# Nanobody mutants against an Actinomycetes acyl carrier protein

The target is an acyl carrier protein from Actinomycetes.

Target sequence: MNDSISARVRAIVGRLAKVDREIGGDDRLIEDLGLSSMALVELSVALESEFDLQPVGGDEAPADLATVADLEKLIAAAQSSATPAI

Starting nanobody, numbered sequentially along the chain: QVQLQESGGGLEQPGGSLRLSCATSGVTSSIRLVGWYRQAPGKQRELVATFLRIGFTIYADFVEGRFTISRDNAKNTVYLQMNGLRPEDTAVYYCHAIRYDSRTGELTEYWGQGTQVTVSS

Predicted structure:
């Protein structure tokens, strides 16, 4: 089952990638969806707004993303740890 | 204005390593993406690796795990660690950044001057 995070992420990705098909979790952001660096920034801005994300403060180990599913996992992790004490 | 200054290029043997550095300065707080492109003679500029502010990296397929992008926020510096170098990695490597103006929604690209990496055949 795609949860609400997955559906919301894929809606945003689909708008930016402008493909004529459903977005799948195995789709690679660059090689399959053709997102440019500019589109990746637009994606990040849209995701920050949609999920109320905070910028990562220069963390030593950023997540290595290739696919839509990787992006969904990053968002899900950020939502479950939603800045409870900060 | 954002300024980007690369360093660390040079000549290497196949299988060797180099670490590229990109110092960023100016209005850096609104940078959303920073990374590396490369351009070989007669070819189009292509993405190597990029880091987005929300905490993820993307590598081109040809990197095949050989290169790693990293940051030192105290120095406002981004690195590209290049291992397992091959002759086809020979190119000018450019630091690249995109600034986002949250007030206007405008995106602005910035490019460094480039640093030459040469891997002997």
């Amino acid at each position: 089952m795609n949860d609400s995070i997955s559906a919301r992420v894929r809606a945003i990705v689909g708008r930016l990638a402008k493909v004529d098909r459903e977005i799948g979790g195995d789709d690679r952001l660059i090689e399959d969806l053709g997102l440019s660096s500019m589109a990746l920034v637009e994606l990040s801005v849209a995701l920050e707004s949609e999920f109320d994300l905070q910028p990562v403060g220069g963390d030593e180990a950023p997540a290595d993303l290739a696919t839509v599913a990787d992006l969904e996992k990053l968002i899900a992790a950020a939502q479950s740890s939603a800045t409870p004490a900060i | 204005q954002v300024q980007l200054q690369e360093s660390g290029g040079g000549l290497e043997q196949p299988g060797g390593s180099l670490r590229l550095s990109c110092a960023t300065s100016g209005v850096t707080s609104s940078i959303r993406l920073v990374g590396w492109y490369r351009q070989a003679p007669g070819k189009q500029r292509e993405l190597v690796a990029t880091f987005l502010r929300i905490g993820f990296t993307i590598y081109a397929d040809f990197v095949e795990g050989r290169f790693t992008i990293s940051r030192d926020n105290a120095k406002n510096t981004v690195y590209l660690q290049m291992n397992g170098l091959r002759p086809e990695d020979t190119a000018v490597y450019y630091c690249h950044a995109i600034r986002y103006d949250s007030r206007t929604g405008e995106l602005t690209e910035y490019w460094g001057q480039g640093t030459q990496v040469t891997v002997s055949s």

All structures and effects on binding described here were computed, not measured in a laboratory.

## CDR2 side chains

The first mutant carried I58M, replacing an isoleucine that packed against the target's Ile30 and Leu40. Predicted affinity was essentially unchanged, and the starting sequence remained the working design. Methionine also reached target Leu29 and Leu65, but binder Arg53 lost its salt bridge to target Glu48.

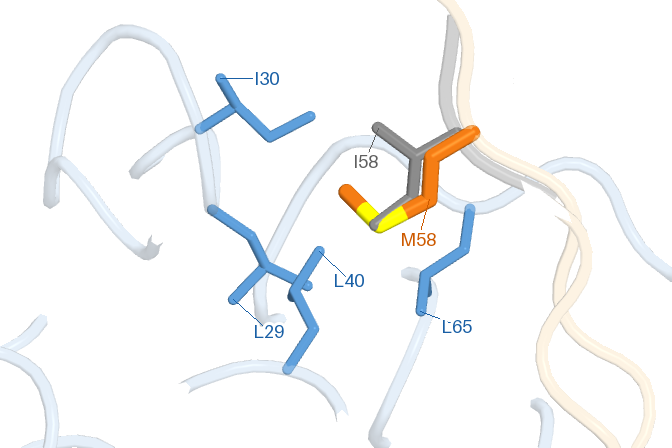
I58M near Leu29, Ile30, Leu40 and Leu65, with the old side chain gray, the new one orange and target residues blue. These views use one predicted model apiece and draw its polar contacts as dashes; some don't hold up in repeat predictions, and the text doesn't count them.

I54L altered a residue resting against the target's helical Ser44 and Glu48. It was expected to leave affinity about the same and was set aside. Leucine kept those contacts and added target Leu53, apparently an even trade between similar hydrophobic side chains.

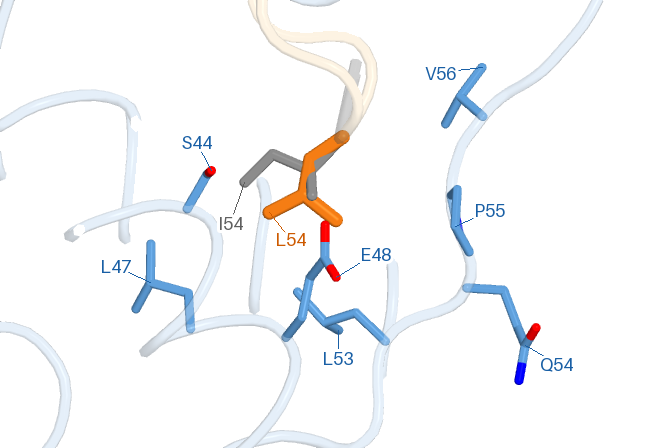
I54L with target Ser44, Glu48 and Leu53.

## CDR1 and CDR3 against the helix

L33V shortened a CDR1 leucine that lay against target Ser37 and Val41. This mutation was expected to reduce affinity and was dropped. Valine still met Val41 but no longer reached Ser37, suggesting that leucine's length helps cover the helix.

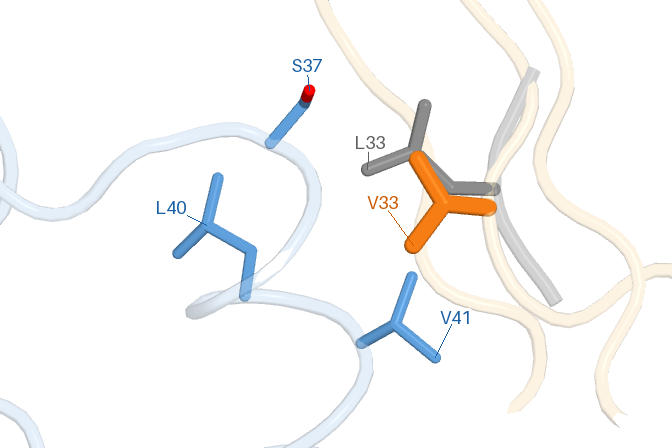
L33V with target Ser37, Leu40 and Val41.

In CDR3, Y100L removed an aromatic ring that contacted target Val45. No real shift in affinity was predicted, and tyrosine stayed. Leucine only grazed Val45, so close packing there probably contributed little.

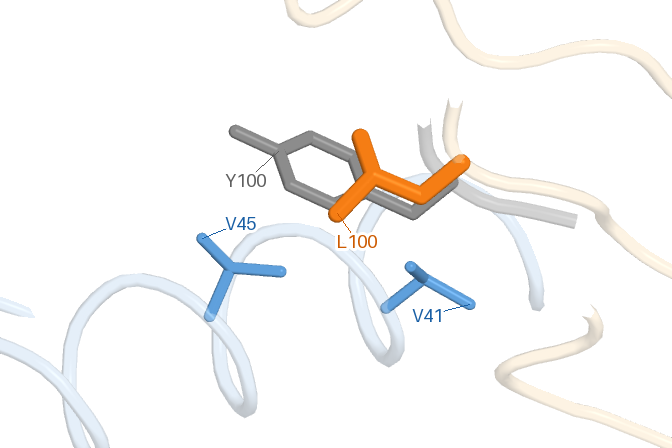
Y100L with target Val41 and Val45.

## CDR2 between the helix and the loop

G55A added a methyl group to a glycine whose backbone hydrogen-bonded to that of target Ala63. Expected affinity held level, leaving the working design as it was. The backbone bond survived and the methyl found no new partner.

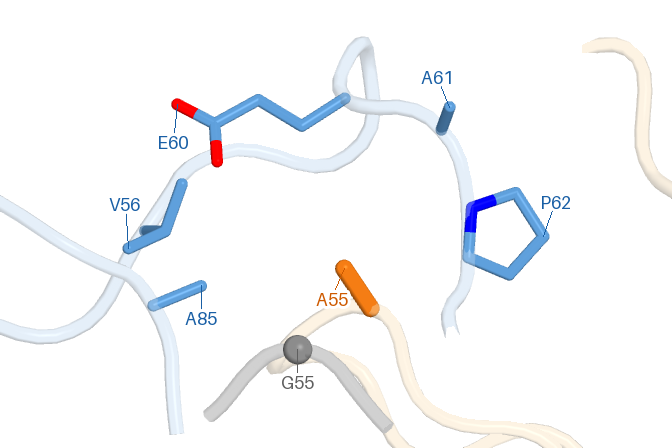
G55A with target Val56, Glu60, Ala61 and Pro62.

The next mutant combined R53E and I54L. Arg53 had formed a salt bridge with target Glu48 and touched Pro55, while Ile54 had contacted target Ser44 and Glu48. The pair was expected to enhance affinity and became the working design.

Glu53 only brushed target Pro55, Val56 and Gly57, and Leu54 again added target Leu53. Binder Arg32 gained a hydrogen bond to target Ser44, and binder Tyr37 gained packing and a backbone hydrogen bond with target Ser37. Since I54L alone had been neutral, R53E probably mattered, by itself or with leucine. Losing a salt bridge does not explain a gain, but better seating on the helix might.

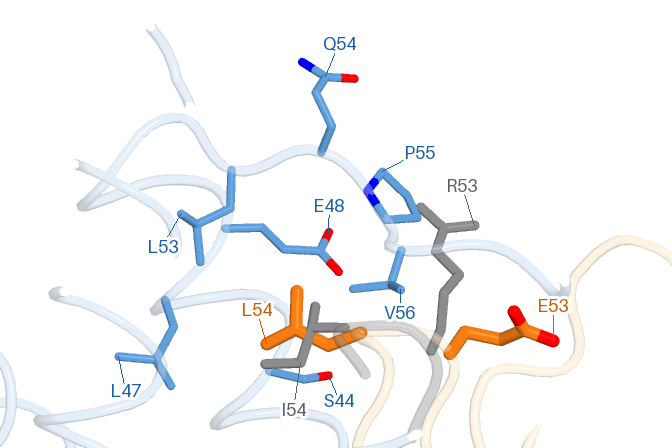
R53E and I54L with target Ser44, Glu48, Leu53, Pro55 and Val56.

L54P and G55L were then tried together. Leu54 had touched target Ser44, Glu48 and Leu53, and Gly55 had bonded to the target's Ala63 backbone. Affinity was predicted to stay much the same, and neither mutation was kept. Proline traded the leucine's contacts for target Pro55, while Leu55 retained the backbone bond and met target Val56. Losses and gains may have cancelled.

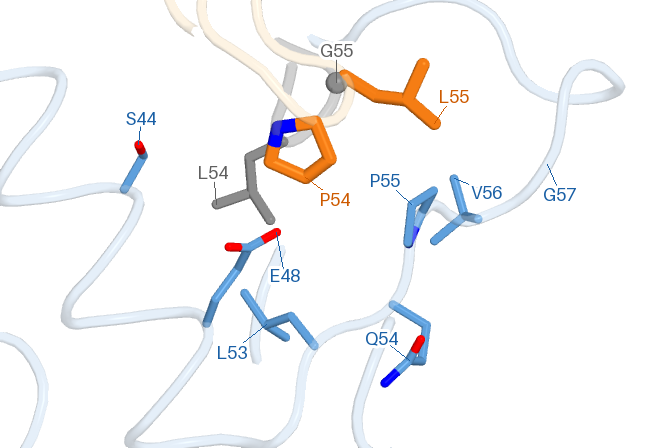
L54P and G55L with target Ser44, Glu48, Leu53, Pro55 and Val56.

G55S placed serine at the glycine bonded to target Ala63. Enhanced affinity was expected, and this mutant became the working design. Serine preserved the bond and touched target Val56; elsewhere, binder Glu53 replaced Arg32 in hydrogen-bonding to target Ser44. A small polar side chain may suit this spot, although the contacts do not clearly explain its advantage over alanine.

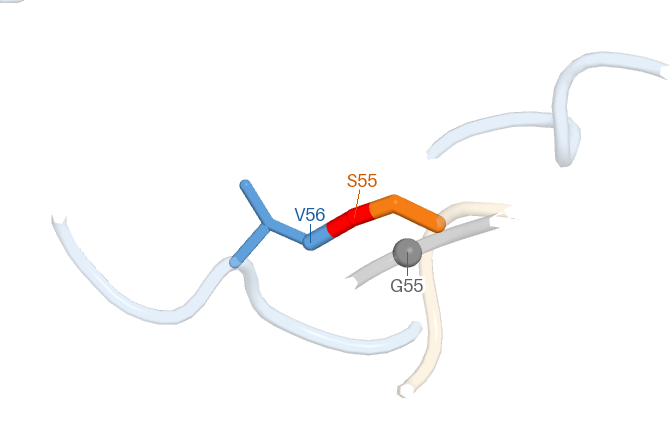
G55S with target Val56.

I58P changed the isoleucine that now packed against target Ile30, Leu40 and Leu65. It was expected to reduce affinity sharply and was discarded. Proline kept Ile30 and Leu40 but lost Leu65. Its constrained backbone probably also strained the segment in which neighboring binder Thr57 paired with the target's loop.

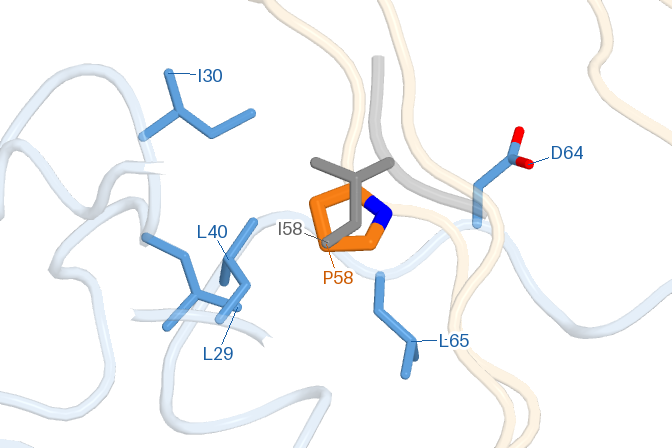
I58P with target Ile30, Leu40, Asp64 and Leu65.

## CDR3 over Met38

I98M replaced an isoleucine seated on target Ser37, Met38 and Val41. A reduction in affinity was expected, so isoleucine was retained. Methionine touched the same residues, but binder Glu109 lost contact with target Met38, as did binder Ile58 with target Leu65. The more rigid, branched isoleucine may fit this surface better.

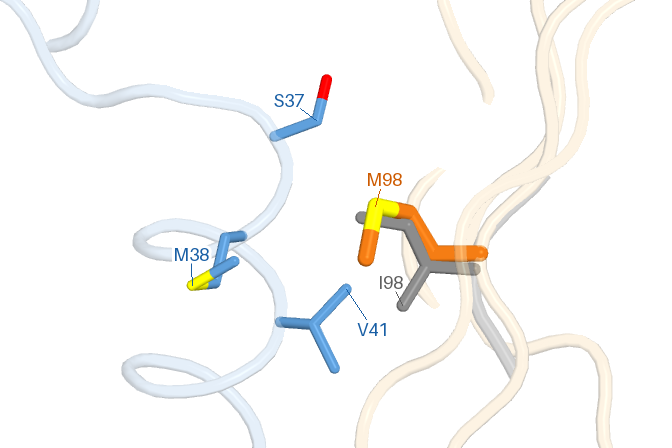
I98M with target Ser37, Met38 and Val41.

## CDR2 along the loop backbone

T57I altered a threonine that touched target Pro62 and made backbone hydrogen bonds with Ala63 and Leu65. Predicted affinity hardly moved, and the mutation was not adopted. Isoleucine preserved these interactions, suggesting that the backbone mattered more than the hydroxyl.

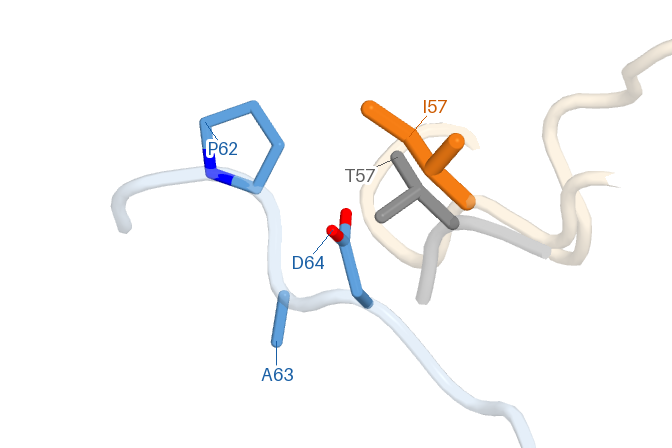
T57I with target Pro62, Ala63 and Asp64.

I58L revisited the isoleucine against target Ile30, Leu40 and Leu65. This mutant was expected to bind about as well as the working design, which stayed unchanged. Like methionine, leucine also reached target Leu29, so extra reach into this hydrophobic patch seemed to offer little.

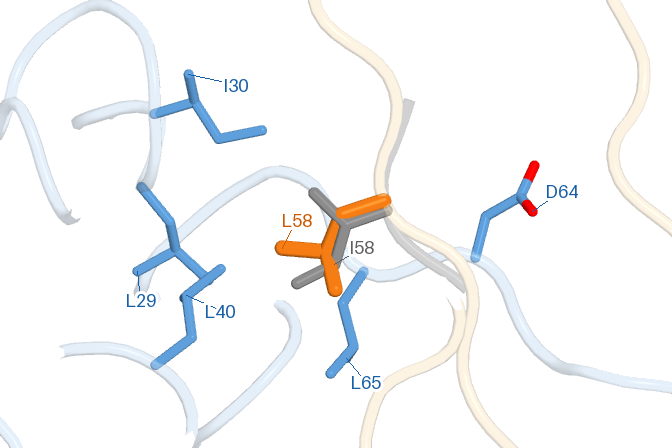
I58L with target Leu29, Ile30, Leu40 and Leu65.

S55D put a negative charge where serine touched target Val56 and bonded through its backbone to Ala63. Little change in affinity was expected, and serine stayed. Aspartate kept the bond but lost Val56, making that contact an unlikely sole explanation for serine's earlier gain.

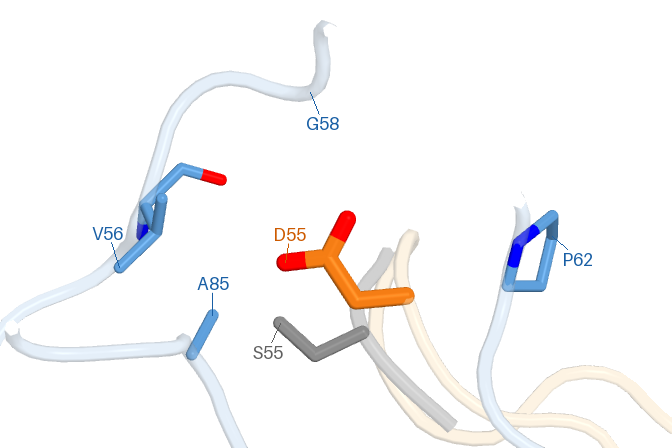
S55D with target Val56, Gly58 and Pro62.

## CDR1 beside Glu48

R32W replaced an arginine that lay against target Val41 and formed a salt bridge with Glu48. The prediction was for similar affinity, and the mutation was left out. Tryptophan covered target Val41 and Val45, perhaps making up for the lost charge pair with hydrophobic contact.

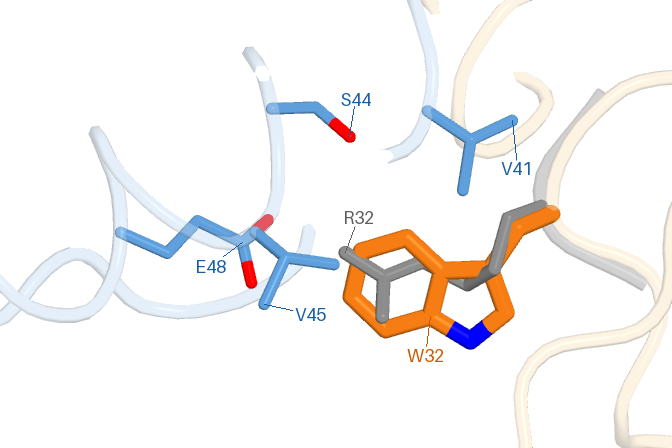
R32W with target Val41, Ser44, Val45 and Glu48.

## CDR2 against Leu65 and Leu74

F56I exchanged the aromatic ring contacting target Leu65 and Leu74 for a smaller, branched side chain. It was expected to enhance affinity and joined the working design. Isoleucine kept both leucine contacts, and binder Arg32 regained its hydrogen bond to target Ser44, though some packing elsewhere in CDR2 was lost. The compact side chain may fit more comfortably, but the contacts alone do not establish this.

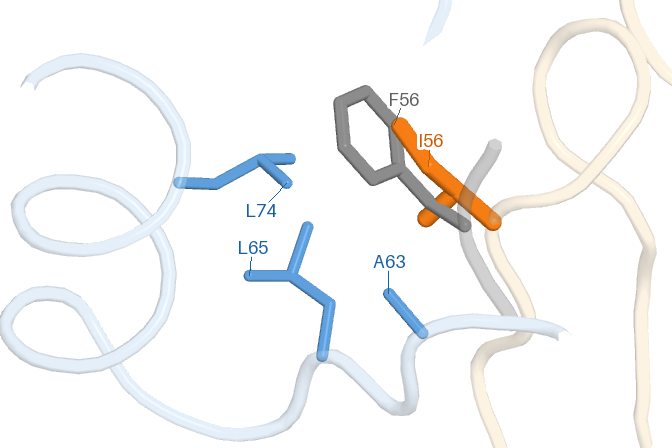
F56I with target Ala63, Leu65 and Leu74.

I56P then replaced that isoleucine, which rested on target Leu65 and Leu74. A large reduction in affinity was expected, and the mutation was rejected. The complex could not be modelled with confidence, so no new contacts could be assigned. Proline plausibly distorted the backbone between binder Ser55 and Thr57, both bonded to the target's loop.

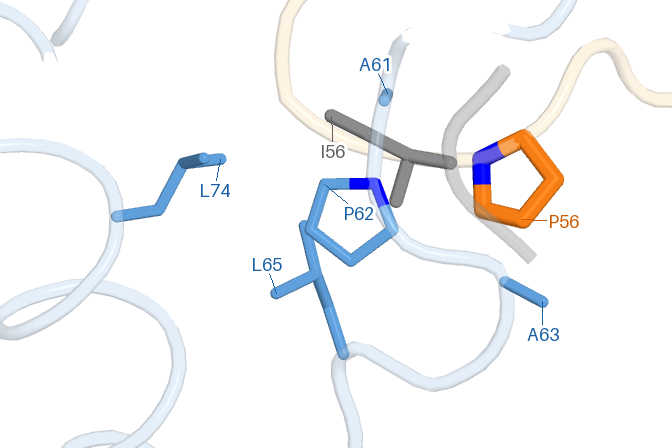
I56P with target Ala61, Pro62, Ala63, Leu65 and Leu74.

## The resulting interface

The best design carried R53E, I54L, G55S and F56I. Its interface was modelled with confidence, and its predicted affinity was far better than that of the starting nanobody.

Final sequence: QVQLQESGGGLEQPGGSLRLSCATSGVTSSIRLVGWYRQAPGKQRELVATFLELSITIYADFVEGRFTISRDNAKNTVYLQMNGLRPEDTAVYYCHAIRYDSRTGELTEYWGQGTQVTVSS

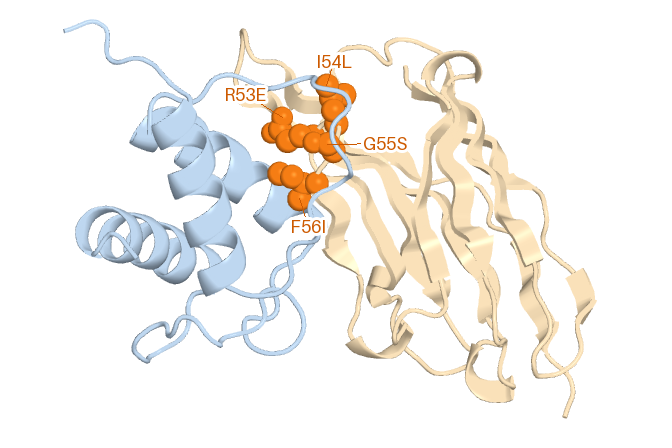
The final complex, with the target pale blue, the binder pale orange and side chains differing from the start shown as orange spheres.

The predictions favored a CDR2 that paired its backbone, at binder positions 55 and 57, with target Ala63 and Leu65, while hydrophobic side chains anchored it nearby. Position 56 favored isoleucine over phenylalanine against target Leu65 and Leu74. Position 58 accepted isoleucine, leucine or methionine against target Ile30 and Leu40. Position 55 favored serine, with aspartate comparable, and position 57 accepted threonine or isoleucine.

On the target's helix around Ser37, Met38 and Val41, the predictions favored keeping binder Leu33 and Ile98. Salt bridges to target Glu48 appeared negotiable: tryptophan could replace binder Arg32, and binder Glu53 was favored alongside Leu54 despite lying near that like charge. Binder Tyr37 hydrogen-bonded to target Ser37 and binder Asp61 formed a salt bridge with target Arg28, but neither was varied.

The predictions argued against shortening binder Leu33 to valine, replacing Ile98 with methionine and, most strongly, placing proline at position 56 or 58.